Nanobody design against an alphaproteobacterial cold-shock protein

Target, a cold-shock protein from Alphaproteobacteria: MTHYGKIHSYDTGKGSGMITPEKGGDALAFSKADLKGDAAEPKQGQRFGYETKQVSGAKPQATNLEPQKA

Starting nanobody binder, numbered sequentially along the chain: QVQLVESGGALVQPGGSLRLSCAASGFTFEDYFERWYRQAPGKEREWVAGMWSGDGDTSYEDSVKGRFTISRDDARNTVYLQMNSLKPEDTAVYYCNVGGRRSYWGQGTQVTVSS

The two are predicted to dock like this:
């Protein structure tokens, strides 16, 4: 199921970031591997579609991140 | 400490208008979503509208699109929900929610639409 949100932060050095869902909840973590294709490096405030993945013993994370057109 | 206080809920007739306010205090954060939710009796809380603080990008639940408008007054640190063409099914407790990394909830304000 596809959700939408805005990039909260991205750390180029670690290859990880946070995305804030538009429809509530805390920001979700993602890694560079979770970015679809060769998408450009995420920037704060950029709108992405994403899916959630459950990580055993941890909060859900975002995956299959795809930038959305303006 | 972050606090959100909703106000402006009232009893209005169908077709009427109402503006809700959400005053925020105790925080200045990076960019975040500002959101409105509502909960009718016996139903789960549902998302109504949202706005990204960084660029003002807005989104709405389909049933309120064209009738409700979310906006912000930066000087007052207050978020508004303008509700026009109100219907009985808009009756609910309306909640303000804001969040970047973590999210926070207000206590709610009651809106009743009845003839």

All structures, and all verdicts on whether binding rises, falls or holds, are computed rather than measured.

1. Changing the binder's Phe33 to Leu in CDR1 and Arg101 to Leu in CDR3 is disfavored by the calculation. In the starting design, Phe33 lies against target Gly5, Lys6, Thr20, Pro21 and Glu22, while Arg101 touches target His8 and pairs backbones with Ala27. The variant has no reliable modelled placement, so its contacts cannot explain the loss.

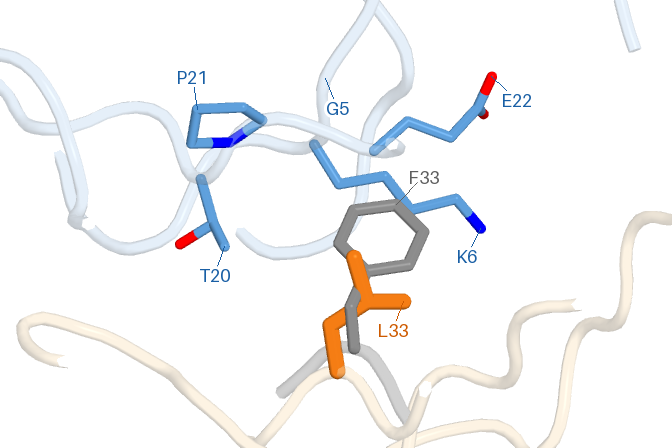
Phe33 to Leu, with the old side chain gray, the new one orange, and target residues including Lys6, Thr20 and Glu22 blue. These views use one predicted model apiece and draw its polar contacts as dashes; the text follows the consensus of the predictions, so the two can differ.

2. Phe33 to His with Asp57 to Trp in CDR2 scores far below the starting design. Histidine makes the ring at position 33 smaller and more polar, and tryptophan cannot replace Asp57's salt bridge to target Lys6. Either could matter, but the new complex is too uncertain to tell.

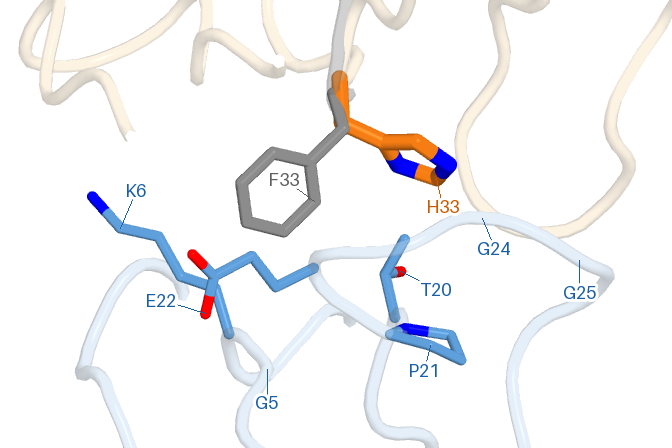
Phe33 to His, near target Lys6, Thr20, Pro21 and Glu22.

3. Glu30 to Lys in CDR1 and Asp57 to Gly give a predicted loss against the start. The first reverses a charge resting on target His8, and the second removes a carboxylate paired with target Lys6. No dependable binding geometry emerges, so an electrostatic cause is only a possibility.

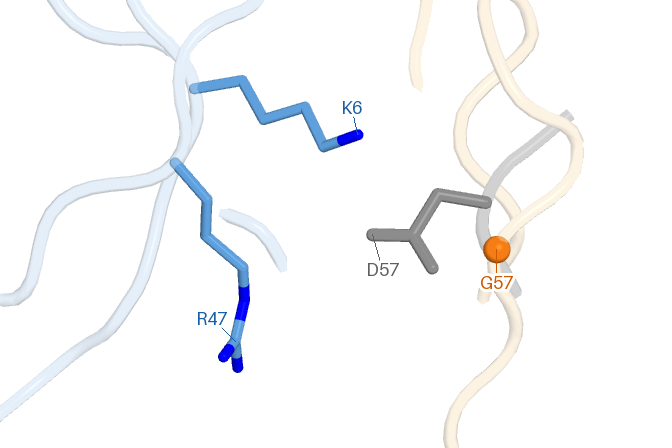
Asp57 to Gly, with target Lys6 and Arg47.

4. With Asp57 to Trp and Ser103 to Asn in CDR3, the binder underperforms the start in silico. Asp57's salt bridge to target Lys6 is again given up. Ser103 bonds to target Asp26 through its backbone, which asparagine could also do, but the variant's placement is unresolved.

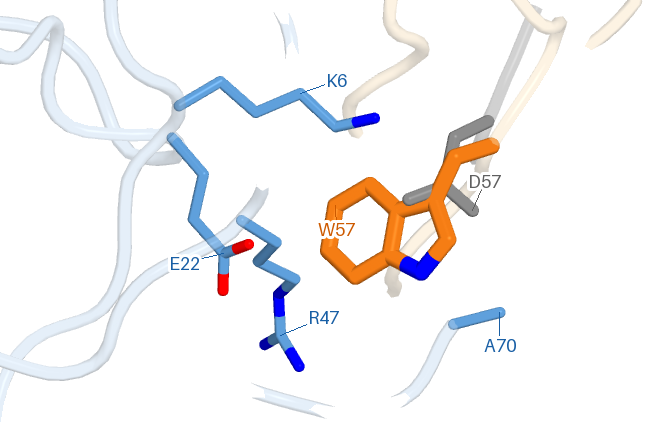
Asp57 to Trp, with target Lys6, Glu22 and Arg47.

5. Phe33 to Ile with Gly100 to Leu in CDR3 scores about level with the start, which remains the best design so far. Ile33 keeps only target Glu22, and Leu100 merely grazes target Thr20 and Ala27, without glycine's backbone hydrogen bond to Thr20. Binder Trp52 leaves target Gly45 and picks up Gly5, Pro21 and Glu22, perhaps compensating for the missing ring.

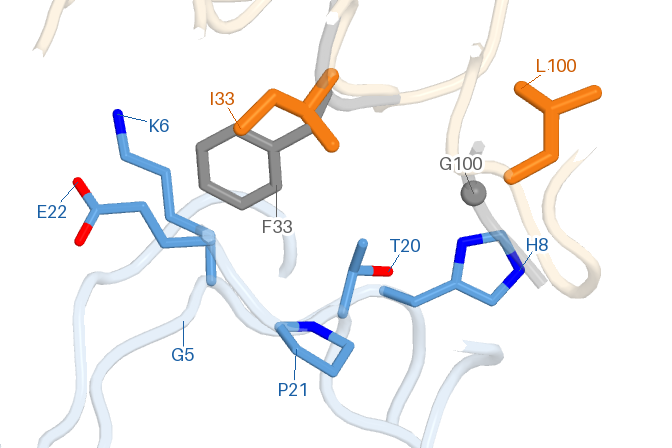
Phe33 to Ile and Gly100 to Leu, near target Gly5, Thr20, Pro21 and Glu22.

6. Asp31 to Phe in CDR1 and Arg101 to Leu give a predicted gain, and both are carried forward. Asp31 hardly reaches target His8 and Gln44, whereas Phe31 rests against Gln44. Leu101 keeps the contact with target His8 and the backbone bond to Ala27, and adds Met18. Nonpolar side chains plausibly cover this surface better, though neither substitution can be credited alone.

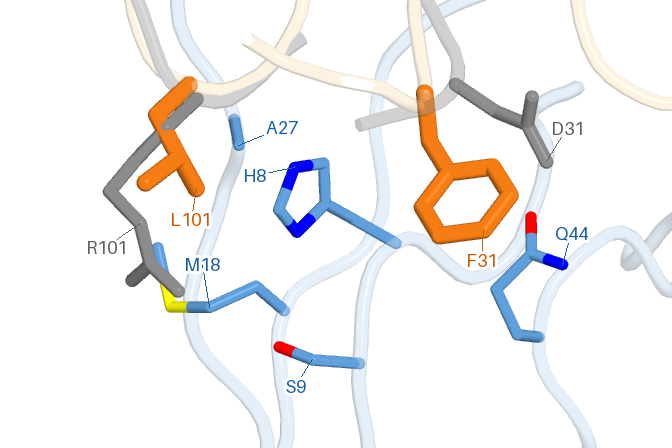
Asp31 to Phe and Arg101 to Leu, with target His8, Met18, Ala27 and Gln44.

7. The calculation disfavors Arg35 to Tyr in CDR1 with Arg102 to Asn in CDR3, relative to variant 6. Arg35 hydrogen-bonds to the target backbone at Pro21 and Glu22, but tyrosine keeps only the Pro21 bond. Asn102 largely gives up arginine's contact with target Asp26. Nearby contacts also shift, and binder Ser59 loses its bond to target Glu22, suggesting a weakened polar network.

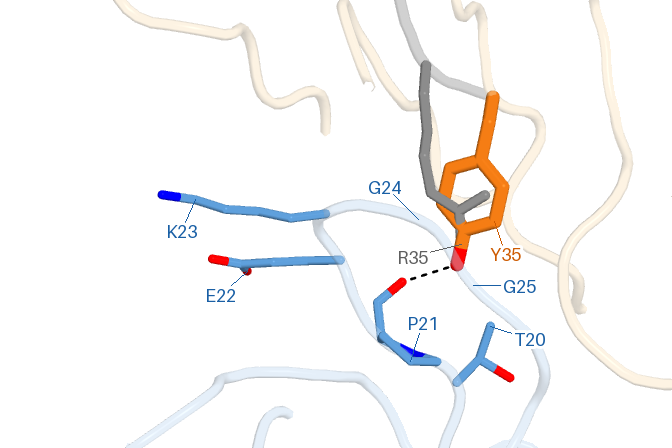
Arg35 to Tyr, beside the target stretch from Thr20 to Gly25.

8. Phe33 to Trp with Arg35 to Tyr scores below variant 6. Tryptophan preserves phenylalanine's contacts and adds hydrogen bonds to target Thr20. However, binder positions 35 and 59 again lose their bonds to target Glu22, and binder Trp52 leaves Thr20. The resemblance to variant 7 casts suspicion on Tyr35 without isolating it.

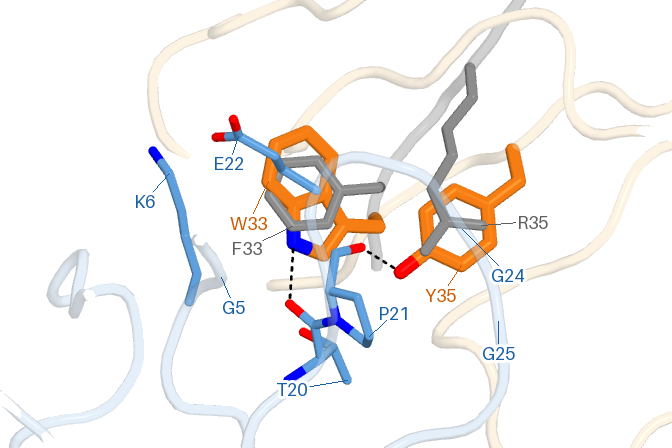
Phe33 to Trp and Arg35 to Tyr, near target Thr20, Pro21, Glu22 and Gly24.

9. Phe33 to Gly and Trp52 to Tyr in CDR2 bring a large predicted loss against variant 6. Both original rings lie against target Lys6 and Thr20. Deleting one and shrinking the other probably leaves that strand surface poorly covered, although no trustworthy arrangement of the complex is found.

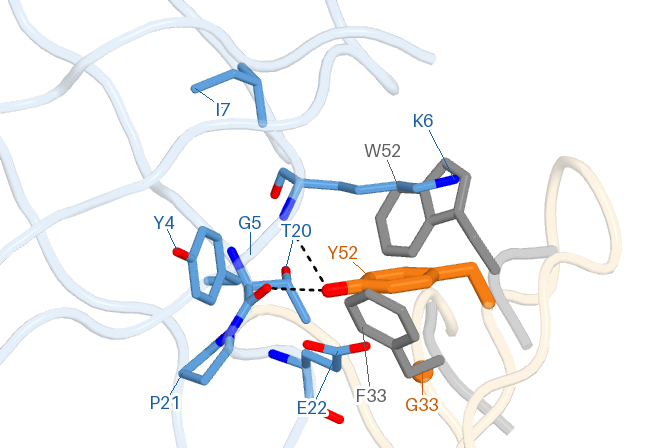
Phe33 to Gly and Trp52 to Tyr, near target Gly5, Lys6, Thr20 and Glu22.

10. Glu30 to Asp with Gly99 to Val in CDR3 outperforms variant 6 in silico and becomes the best design so far. Position 30 has no persistent target contact before or after. Gly99 only brushes target Thr20, while valine's branched side chain settles against Thr20 and Asp26, possibly filling a gap. In the framework, Trp47 gains a bond to the target backbone at Glu22 and Tyr37 loses one at Lys23. The two substitutions are not tested separately.

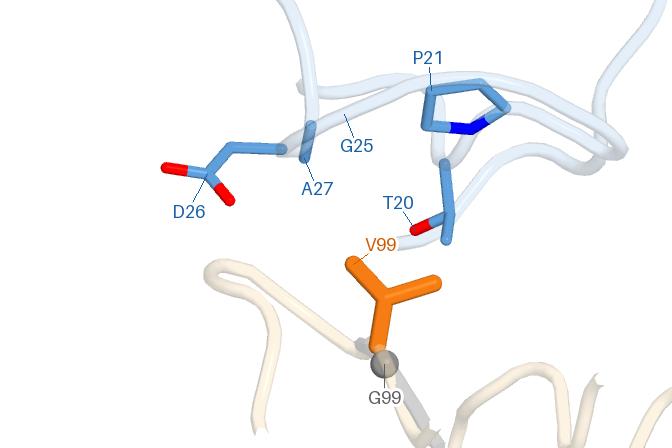
Gly99 to Val, with target Thr20, Asp26 and Ala27.

11. Phe31 to Gly with Ser103 to Ala is strongly disfavored by the calculation against variant 10. Glycine removes the ring that meets target Gln44 and may loosen CDR1. Alanine could in principle retain serine's backbone bond to target Asp26, but the model is too uncertain to show what survives.

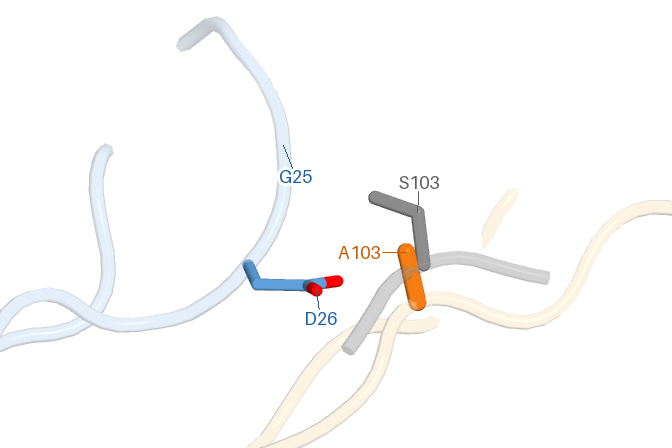
Ser103 to Ala, beside target Gly25 and Asp26.

12. Arg35 to Phe and Ser59 to Asp in CDR2 score far below variant 10. Phenylalanine lies along the target's Glu22 to Gly24 loop but cannot donate arginine's hydrogen bonds to the backbone of Pro21 and Gly24. Asp59 loses serine's bond to target Glu22 and scarcely meets Lys23. Lost hydrogen bonds and repulsion between the two acids may both contribute.

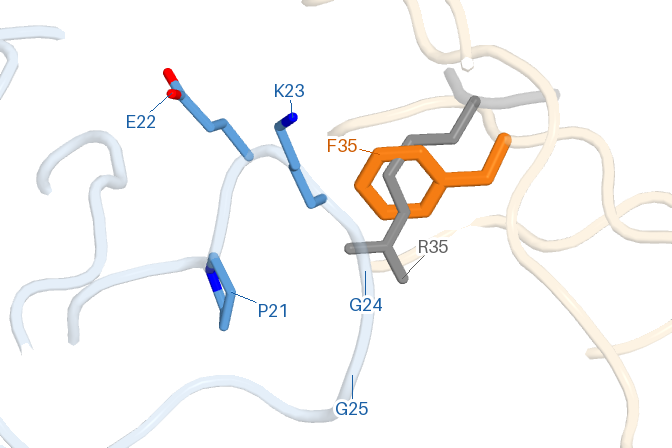
Arg35 to Phe, beside the target stretch from Pro21 to Gly25.

13. For Gly100 to Arg with Leu101 to Met, the predicted loss against variant 10 is large. The original pair holds CDR3 to target Thr20 and Ala27 through backbone bonds, with leucine against target His8 and Met18. A long, charged side chain at position 100 might disturb this fit, but there is no reliable structure to confirm it.

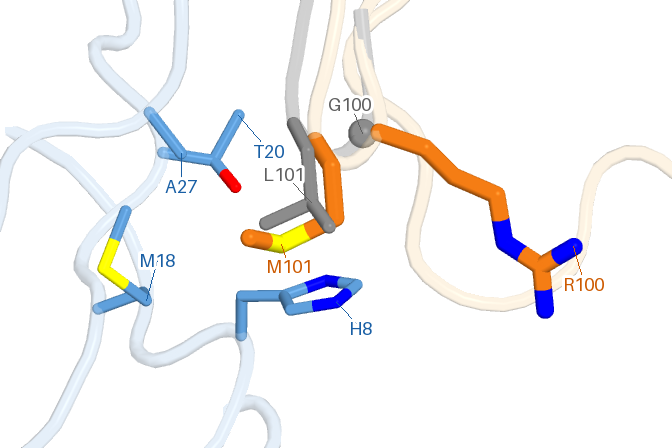
Gly100 to Arg and Leu101 to Met, with target His8, Met18, Thr20 and Ala27.

14. Leu101 to Gln with Ser103 to Ala underperforms variant 10 in silico. The backbone bonds to target Ala27 and Asp26 survive, as does the His8 contact, but polar Gln101 no longer engages target Met18. This fits a preference for a hydrophobic side chain there, although losing serine's hydroxyl may also count.

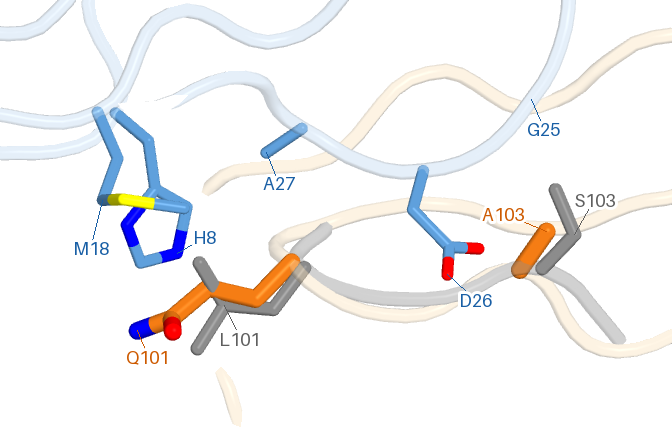
Leu101 to Gln and Ser103 to Ala, with target His8, Met18, Asp26 and Ala27.

15. The calculation strongly disfavors Phe33 to Arg with Arg35 to Val, compared with variant 10. A charge replaces the ring beside target Lys6, and valine cannot supply Arg35's bonds to the target backbone at Pro21 and Gly24. Both are plausible liabilities, but the variant cannot be placed with confidence.

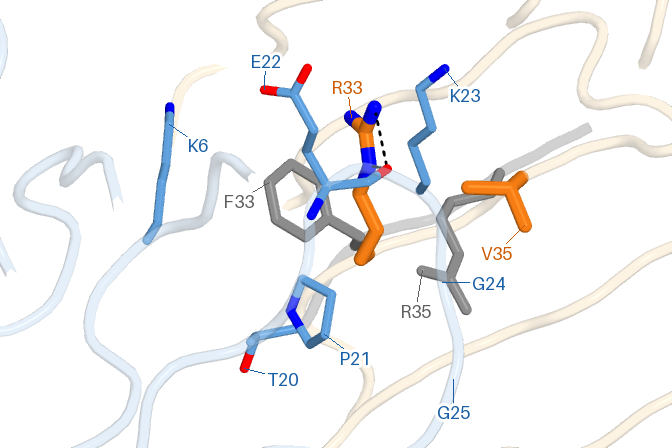
Phe33 to Arg and Arg35 to Val, near target Lys6, Pro21, Glu22 and Gly24.

16. Phe31 to Asp and Leu101 to Arg score far below variant 10. They undo variant 6, restoring charged residues where nonpolar ones meet target Gln44, His8 and Met18. The new contacts are uncertain, but the result supports the value of the nonpolar pair in a second background.

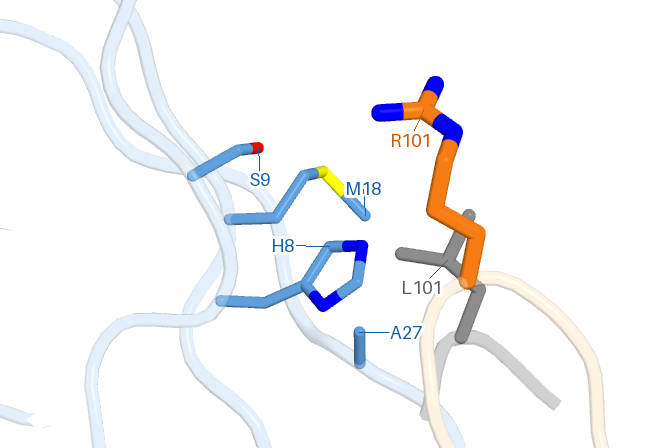
Leu101 to Arg, with target His8, Ser9, Met18 and Ala27.

17. Phe33 to Leu with Leu101 to Ile is favored by the calculation over variant 10, and both are kept. Leu33 touches only target Glu22, while Ile101 preserves leucine's contacts with target His8, Met18 and Ala27. Binder Phe31 spreads onto target His8 and Gly45, and binder Arg35 gains a bond to the backbone of target Gly25, though binder Trp47, Trp52 and Asp57 give up some contact. Since Leu33 also appears in the disfavored variant 1, the gain may reflect a resettling that depends on the surrounding residues.

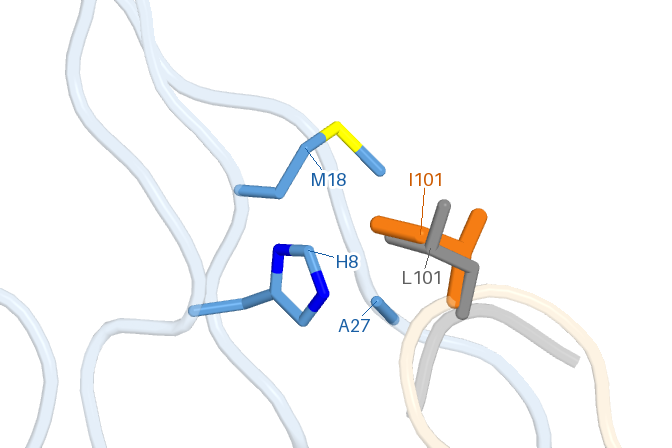
Leu101 to Ile, with target His8, Met18 and Ala27.

The best design overall is variant 17: QVQLVESGGALVQPGGSLRLSCAASGFTFDFYLERWYRQAPGKEREWVAGMWSGDGDTSYEDSVKGRFTISRDDARNTVYLQMNSLKPEDTAVYYCNVVGIRSYWGQGTQVTVSS

It carries Glu30 to Asp, Asp31 to Phe, Phe33 to Leu, Gly99 to Val and Arg101 to Ile. It scores far above the start, and its predicted interface is moderately confident.

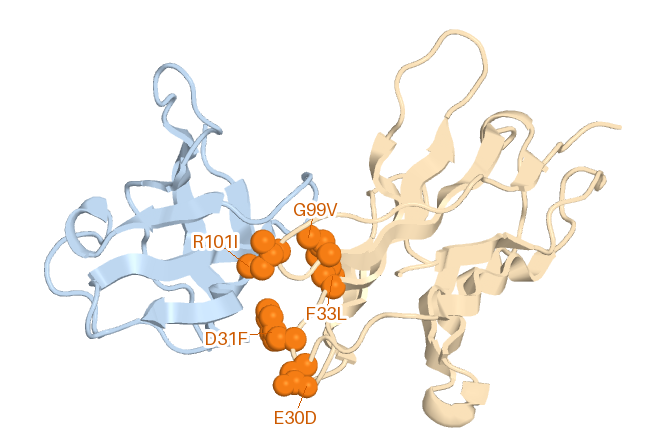
The whole final complex, with the target pale blue, the binder pale orange, and side chains that differ from the start as orange spheres.

The predictions favor a binder that covers the target's strands with nonpolar side chains and hydrogen-bonds to the adjoining loop. The cover comes from an aromatic ring at binder position 31, over target Lys6 to His8, Gln44 and Gly45; leucine or isoleucine at 101, against target His8 and Met18; and Val99 and Trp52, against target Thr20. Binder Arg35 and Tyr37 bond to the target backbone between Pro21 and Gly25, while binder Asp55 and Asp57 pair with target Lys6. The CDR3 backbone at 100, 101 and 103 bonds to target Thr20, Ala27 and Asp26, respectively. Binder position 33 accepts phenylalanine, isoleucine or leucine, depending on its neighbors.

The calculations disfavor variants that replace Arg35, remove the acid at 57, shrink Trp52, lose the ring at 31, or put glutamine or arginine at 101. The same holds for glycine, histidine or arginine at 33, aspartate at 59 and arginine at 100. Because every substitution is tested with a partner, these preferences at single positions remain inferences.